# Side-chain swaps in a minibinder against the DDX41 helicase C-terminal domain

Target, the helicase C-terminal domain of human DDX41 (probable ATP-dependent RNA helicase): DVIQEVEYVKEEAKMVYLLECLQKTPPPVLIFAEKKADVDAIHEYLLLKGVEAVAIHGGKDQEERTKAIEAFREGKKDVLVATDVASKGLDFPAIQHVINYDMPEEIENYVHRIGRTGRSGNTGIATTFINKACDESVLMDLKALLLEAKQKVPPVLQVLH

Starting minibinder, 64 residues: MSRAEAHFRWLARLASNFAAKIPSSEDPEEDMEQLERLLKDLGKALEAYKKSRREQRRRGGRGQ

In silico complex, binder last:
């Protein structure tokens, strides 16, 4: 079962708000971003702030990827930052919190992202950052999905047609 | 481990690690403000942990 939170966050505030979001639950935490460059920037930011984090995306070699995944699975690292493609086919038990640093371009990717938590009868939290840069069509899809799942719809989405 | 204990321990570790980075930060004053907010949350988590321990003792008091 997944509690779906959607937050309006201006692009320039995302990093600071991300750090605030990490306070909501204990690890393990999975952070998704669309762009490889964003994954690397988030990873560097978190390391600079003392957060035990690893990152995976298509620009990393297989050995780095395997070590990162293993460290996160074993609980040696609290946070994994990933692109959708790099996370495909991976299963992580006991994810407490999925953070969507950005809203994916396709609603199907949103569903796949949040499905990484709330497993085996446990309740998980998914937090998604949206702002004016997001494509209106995917935000309409998100609104419809939240309504169907009887989740809270924030005011910024309530006004969409 | 209880959820209250896990959360308290997480925030304590996060606060300690974050504070250790402040001397080398590019904007230490902004980071100090963020640490103040984290410490408030840590205080709340500590109170939740204390409450959880009291409730466990009441439920298990005959066994101790």
């Amino acid at each position: 079962d997944v509690i779906q939170e959607v937050e309006y966050v201006k692009e320039e505030a995302k990093m600071v708000y991300l750090l605030e979001c990490l306070q909501k639950t204990p690890p393990p935490v999975l952070i998704f971003a669309e762009k490889k460059a964003d994954v690397d920037a988030i990873h560097e930011y978190l390391l600079l702030k003392g957060v035990e984090a690893v990152a995976i995306h298509g620009g990393k070699d297989q050995e780095e990827r395997t070590k990162a995944i293993e460290a996160f699975r074993e609980g040696k690292k609290d946070v994994l930052v990933a692109t959708d493609v790099a996370s495909k086919g991976l299963d992580f038990p006991a994810i407490q919190h999925v953070i969507n640093y950005d809203m994916p371009e396709e609603i199907e990717n949103y569903v796949h992202r949040i499905g990484r938590t709330g497993r085996s009868g446990n309740t998980g939290i998914a937090t998604t950052f949206i702002n004016k840069a997001c494509d209106e069509s995917v935000l309409m899809d998100l609104k419809a999905l939240l309504l169907e799942a009887k989740q809270k719809v924030p005011p910024v989405l309530q006004v969409l047609h | 481990m209880s959820r209250a204990e896990a959360h308290f321990r997480w925030l304590a570790r996060l606060a300690s690690n974050f504070a250790a980075k402040i001397p080398s930060s590019e904007d230490p004053e902004e980071d100090m403000e963020q640490l103040e907010r984290l410490l408030k949350d840590l205080g709340k988590a500590l109170e939740a942990y204390k409450k959880s321990r009291r409730e466990q003792r009441r439920r298990g008091g005959r066994g101790q």

The target site combined a helical stretch from Val16 to Lys24, the Thr25–Pro27 loop, a helix end and loop around Lys49, and nearby Asp78 and Gln96. The binder laid two helices across it. All structures and binding effects here were computed, so treat them as reasonable guesses, not measurements.

Each round started from the best design so far, called the parent sequence.

## Contacts along the two helices

Round 1: once p.His7Ile and p.Lys21Asn were made, the predicted interaction was severely undermined. On the binder's first helix, His7 had hydrogen-bonded to the backbone of target Gln23, while Lys21 lay against target Leu48, Lys49 and Gly50. Isoleucine's side chain cannot hydrogen-bond and asparagine lacks lysine's reach, but the variant could not be placed reliably, so neither swap could be singled out.

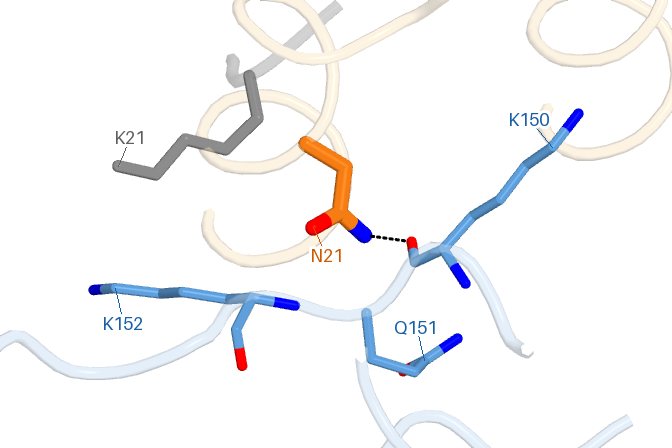
Binder p.Lys21Asn (old side chain gray, new orange), with the old binder overlaid on the new pose and target Lys150, Gln151 and Lys152 in blue. Dashes in these pictures mark polar contacts in a single prediction; the text follows the consensus of the predictions, so the two can differ.

Round 2: next to the parent sequence, the p.Lys21Met and p.Gln34Glu variant was predicted to bind worse. Binder Met21 kept target Leu48 and Lys49 but lost Gly50. On the second helix, Gln34 had bonded to the backbone of target Val16 and rested on Leu19, whereas Glu34 only grazed them. A carboxylate probably suited that greasy patch poorly, though either swap could have contributed.

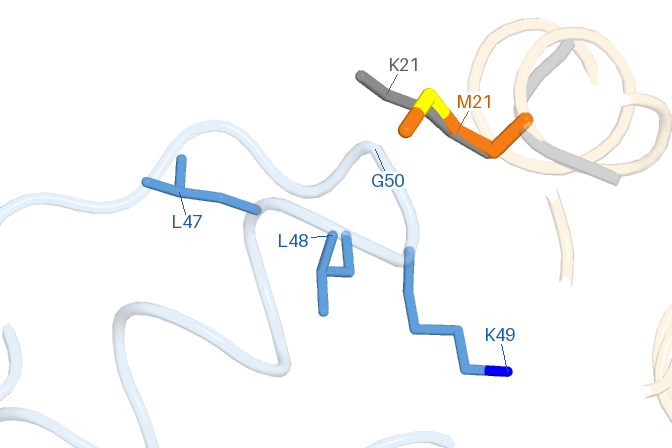
Binder p.Lys21Met beside target Leu47 through Gly50.

Round 3: p.Trp10Asn with p.Gln34Asn was expected to weaken binding greatly. Binder Trp10 had covered target Pro26, Pro27 and Asp78 and hydrogen-bonded to the backbone at Leu22 and Thr25. No dependable binding mode emerged afterwards. Aromatic rings sit well on prolines, making the missing indole a plausible cause, although position 34 was shortened too.

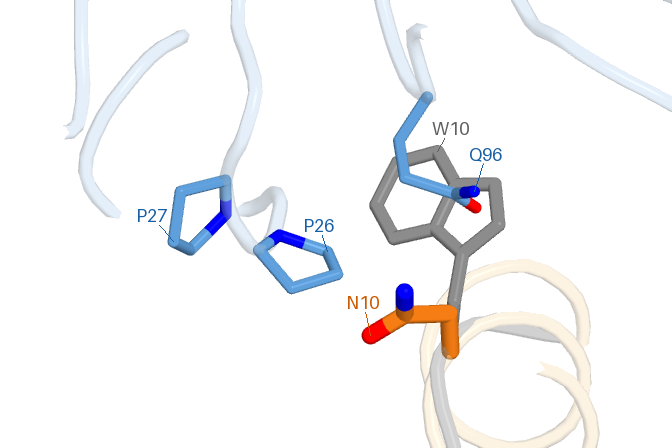
Binder p.Trp10Asn, old binder overlaid on the new pose, with target Pro26, Pro27 and Gln96.

Round 4: where p.Ser24Ala, p.Gln34Met and p.Gly61Leu were made, the modelled affinity climbed. Binder Met34 traded glutamine's hydrogen bond for packing against target Val16 and Leu19, a natural setting for a flexible nonpolar chain. Binder positions 24 and 61 had no lasting target contact before or after, but alanine and leucine may have steadied the helices. All three swaps entered the parent sequence.

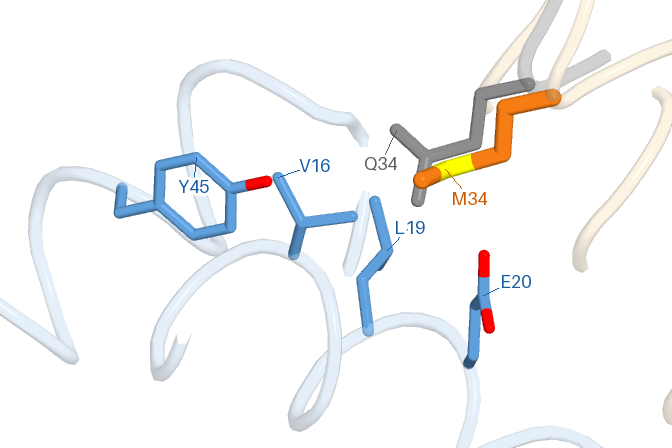
Binder p.Gln34Met with target Val16, Leu19, Glu20 and Tyr45.

## The middle of the binding face

Round 5 put p.Phe18Leu and p.Lys40Gly on the binder: predicted binding was about flat, and the parent sequence stayed. Binder Phe18 had spanned target Leu19 and Lys49, while the smaller leucine reached only Lys49. Binder Asp31 and Met34 gained packing on that lysine, perhaps compensating. Position 40 stayed out of the interface.

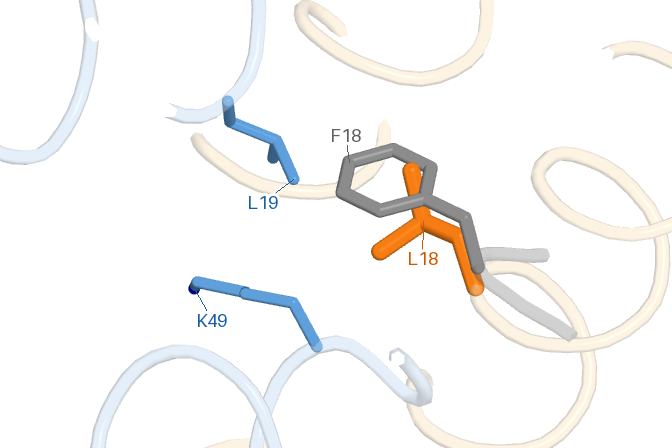
Binder p.Phe18Leu with target Leu19 and Lys49.

Round 6: once p.Trp10Thr and p.Met34Leu went in, the computed interaction was badly weakened. The binder had no trustworthy placement. Threonine was presumably too small to cover the target's prolines, and branched leucine may not have followed methionine onto target Val16 and Leu19.

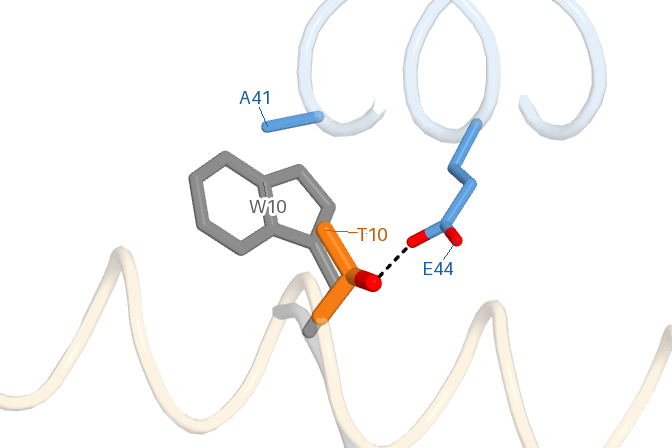
Binder p.Trp10Thr, old binder overlaid on the new pose, with target Ala41 and Glu44.

Round 7: compared with the parent sequence, the p.Leu14Val and p.Asp41Phe variant was predicted to bind far worse. Binder Leu14 had only brushed target Gln23 and Val51, and Asp41 had brushed Gln23. Those faint contacts did not explain the result, and the new placement was uncertain. Valine's poor fit in helices or phenylalanine's bulk might have mattered.

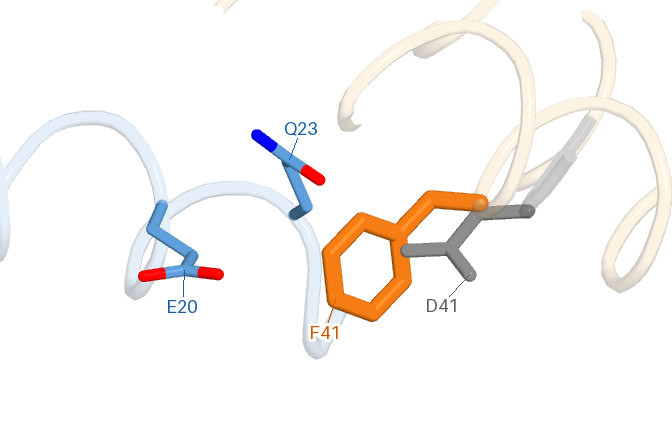
Binder p.Asp41Phe with target Glu20 and Gln23.

Round 8: p.Trp10Lys with p.Leu14Val was expected to weaken binding sharply. Again no convincing complex formed. Lysine offered length but no flat ring for target Pro26 and Pro27, though its effect could not be separated from that of valine a helical turn away.

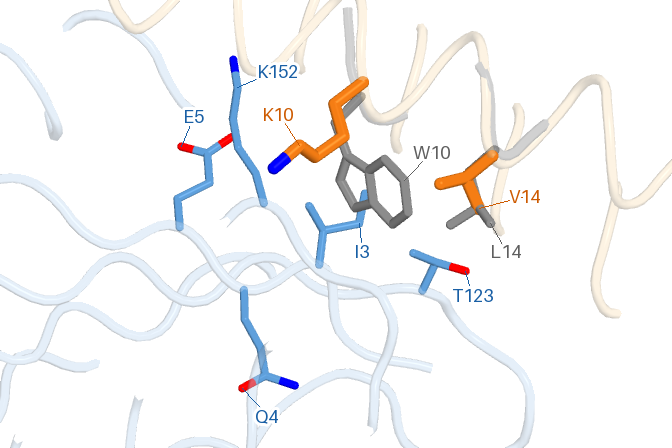
Binder p.Trp10Lys and p.Leu14Val, old binder overlaid on the new pose, with target Ile3, Gln4, Glu5, Thr123 and Lys152.

Round 9: where p.Leu11Asn and p.Phe18Glu were made, predicted affinity fell steeply. Binder Asn11 kept leucine's contact with target Gln23 and added hydrogen bonds to it, while Glu18 formed a salt bridge with target Lys49. However, the ring's packing on Leu19 and Lys49 disappeared, and binder Lys21 left target Leu48 and Gly50. The new polar bonds probably could not repay the lost nonpolar burial and the cost of shedding water.

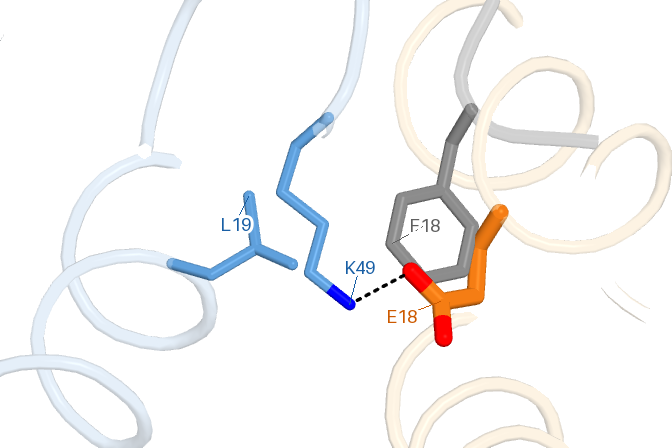
Binder p.Phe18Glu with target Leu19 and Lys49.

## The proline loop and the binder's outer positions

Round 10 put p.Arg3Tyr and p.Arg62Lys on the binder: predicted binding was slightly up. Binder Arg3, initially bonded to target Gln96, had no persistent partner by this stage. Tyr3 settled against target Pro26, plausibly another favorable ring-on-proline contact, and binder Met34 picked up target Glu20. Position 62 remained outside the interface. Both swaps were carried forward.

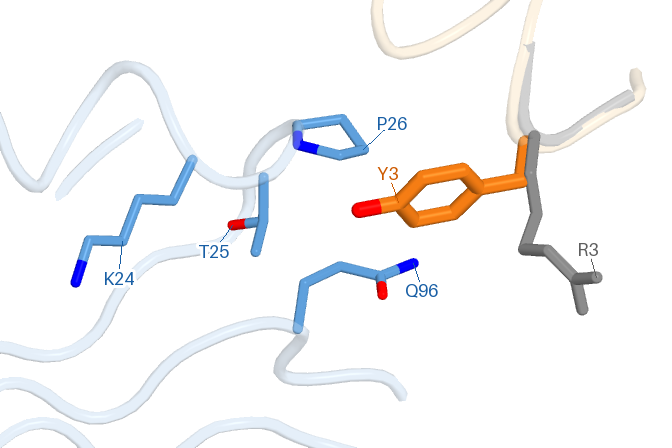
Binder p.Arg3Tyr with target Lys24, Thr25, Pro26 and Gln96.

Round 11: once p.Trp10Tyr and p.Phe18Leu were made, the modelled interaction was heavily undermined. Binder Tyr10 still covered the prolines and bonded to target Leu22, but lost the backbone bond to Thr25. Leu18 scarcely reached target Lys49, and binder Lys21 lost Leu48 and Lys49. Since Leu18 had been tolerated in round 5, suspicion fell on tyrosine, alone or in combination.

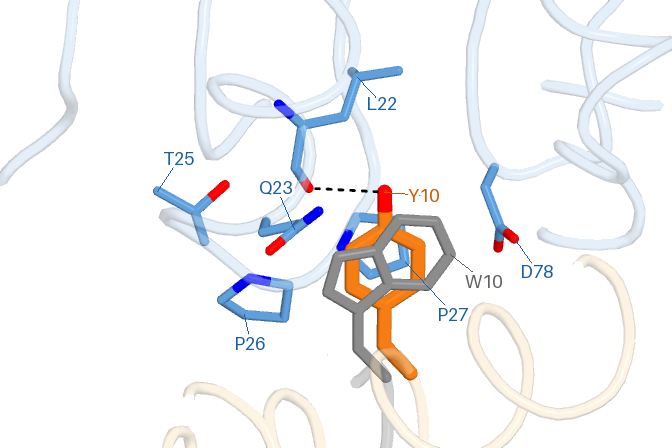
Binder p.Trp10Tyr with target Leu22, Gln23, Thr25, Pro26, Pro27 and Asp78.

Round 12: next to the parent sequence, the p.Glu29Asp and p.Ser52His variant was predicted to bind about equally well. Neither second-helix position engaged the target steadily, before or after. Binder Tyr3 gained a hydrogen bond to the backbone of target Lys24 without evident benefit, and neither swap was kept.

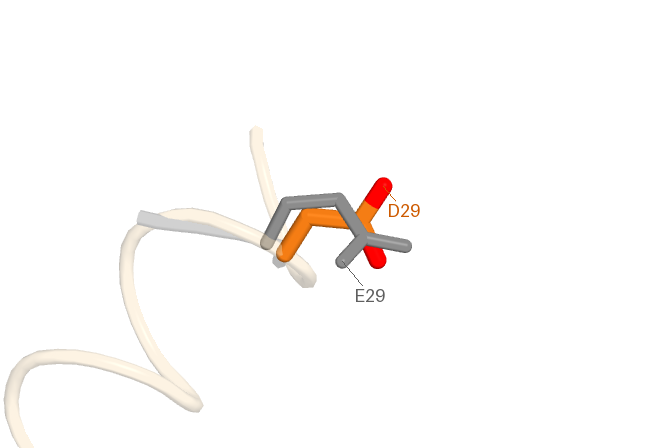
Binder p.Glu29Asp, with no target residue near enough to draw.

## Around target Leu19 and Lys49

Round 13: p.Leu14Val, p.Asp31Asn and p.Met34Leu together were expected to weaken binding greatly. Binder Val14 gained packing on target Val51, but neutral Asn31 reduced the salt bridge with target Lys49 to a hydrogen bond. Leu34 gave up methionine's hold on target Leu19 and Glu20, and binder Trp10 lost its bond to target Leu22. Charge and shape may both have contributed.

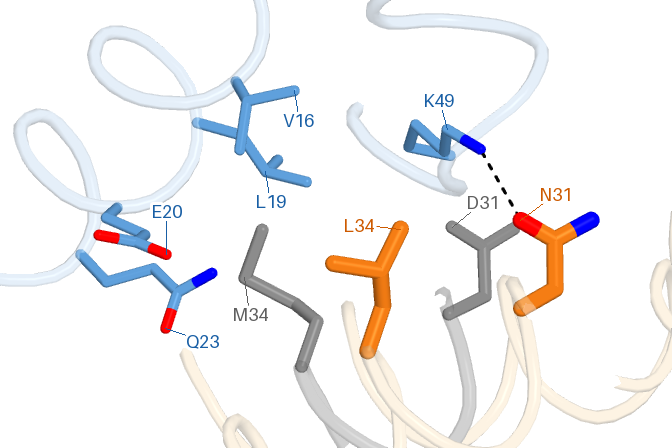
Binder p.Met34Leu and p.Asp31Asn with target Val16, Leu19, Glu20, Gln23 and Lys49.

Round 14: where p.Phe18Trp, p.Lys21Ile and p.Asp31His were made, computed affinity dropped a long way. Binder Trp18 kept target Leu19 and bonded to the backbone of Lys49. The shorter Ile21 lost target Leu48 and Gly50, however, and His31 merely leaned on Lys49. As in round 13, losing the salt bridge was one plausible cause among several.

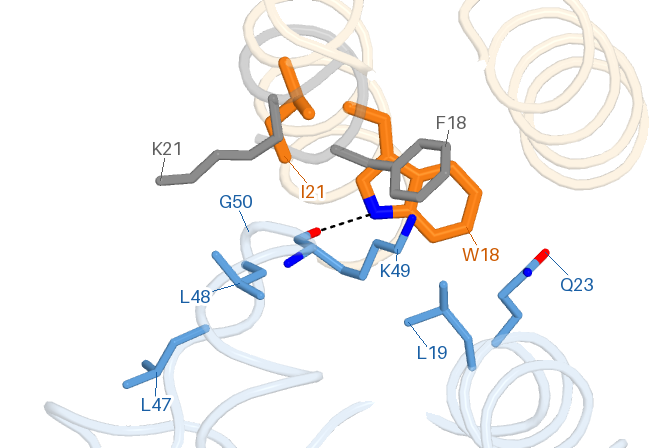
Binder p.Lys21Ile and p.Phe18Trp with target Leu19, Gln23 and Leu47 through Gly50.

Round 15 put p.Phe18Leu and p.Gln56Ala on the binder: predicted binding was roughly level, leaving the parent sequence unchanged. Binder Leu18 kept target Lys49 but not Leu19, Met34 lost its packing on target Leu19 and Glu20, and position 56 had no regular partner. Together with round 5, this suggested that position 18 did not strictly need a ring.

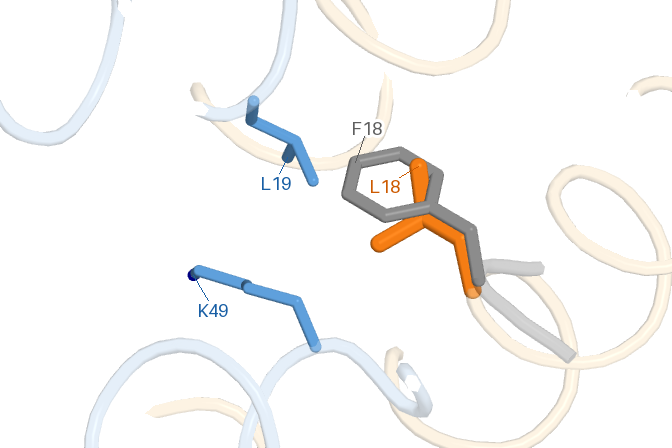
Binder p.Phe18Leu beside target Leu19 and Lys49.

## Around target Gln23 and the adjoining loop

Round 16: once p.Tyr3Gln and p.Leu38Thr were made, the predicted interaction was essentially preserved. Binder Gln3 stayed on target Pro26 and bonded to Gln96, while Thr38 kept leucine's contact with target Gln23 and added a hydrogen bond. Those bonds may simply have replaced bonds to water. Neither swap was retained.

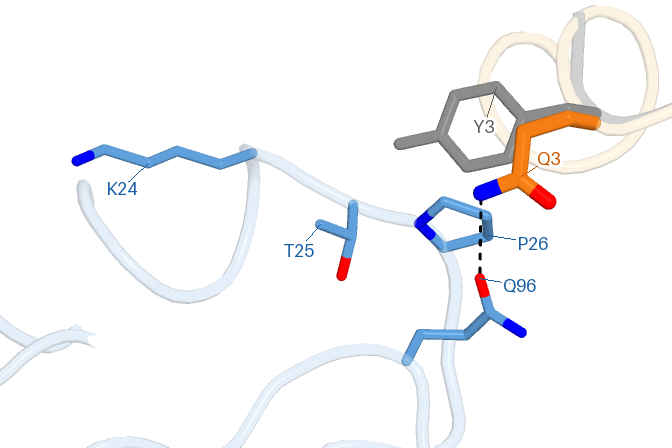
Binder p.Tyr3Gln with target Lys24, Thr25, Pro26 and Gln96.

Round 17: next to the parent sequence, the p.Met1Glu and p.Asp41Asn variant was predicted to bind better. Binder Asp41 had only skimmed target Gln23, whereas Asn41 hydrogen-bonded to it, perhaps because a neutral amide can both donate and accept. Position 1 made no lasting contact either way, though an effect of its new charge could not be excluded. Both swaps were kept.

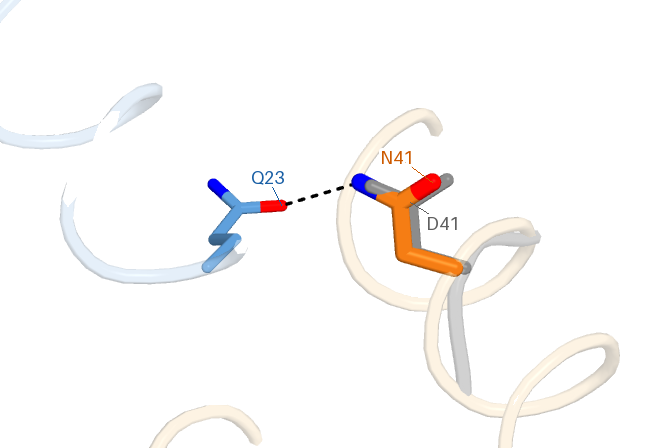
Binder p.Asp41Asn with target Gln23.

## The whole interface

The best design overall came from round 17: ESYAEAHFRWLARLASNFAAKIPASEDPEEDMEMLERLLKNLGKALEAYKKSRREQRRRGLKGQ

It carried p.Met1Glu, p.Arg3Tyr, p.Ser24Ala, p.Gln34Met, p.Asp41Asn, p.Gly61Leu and p.Arg62Lys. It was predicted to bind far better than the starting design, with a confidently modelled interface.

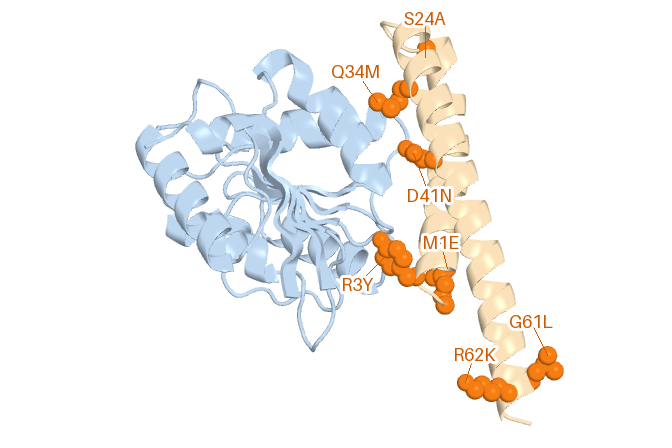
The final complex, with the target pale blue, the binder pale orange and side chains that differ from the start as orange spheres.

At the target's proline loop, the predictions favored binder Trp10, which combined broad packing with backbone hydrogen bonds. His7 and an Arg13 salt bridge to target Asp78 flanked it, and either tyrosine or glutamine served at position 3. Around target Leu19 and Lys49, they favored a binder with flexible, nonpolar Met34, acidic Asp31, long Lys21, and phenylalanine or leucine at 18. Beside target Gln23, they favored binder Asn41, with Leu11 and Leu14 retained.

The predictions went against variants that replaced binder Trp10, put valine at 14, removed the charge at 31, put phenylalanine at 41, or made 11 and 18 polar together, even when new hydrogen bonds appeared. Because swaps always came in groups, each of these single-position preferences remained an inference.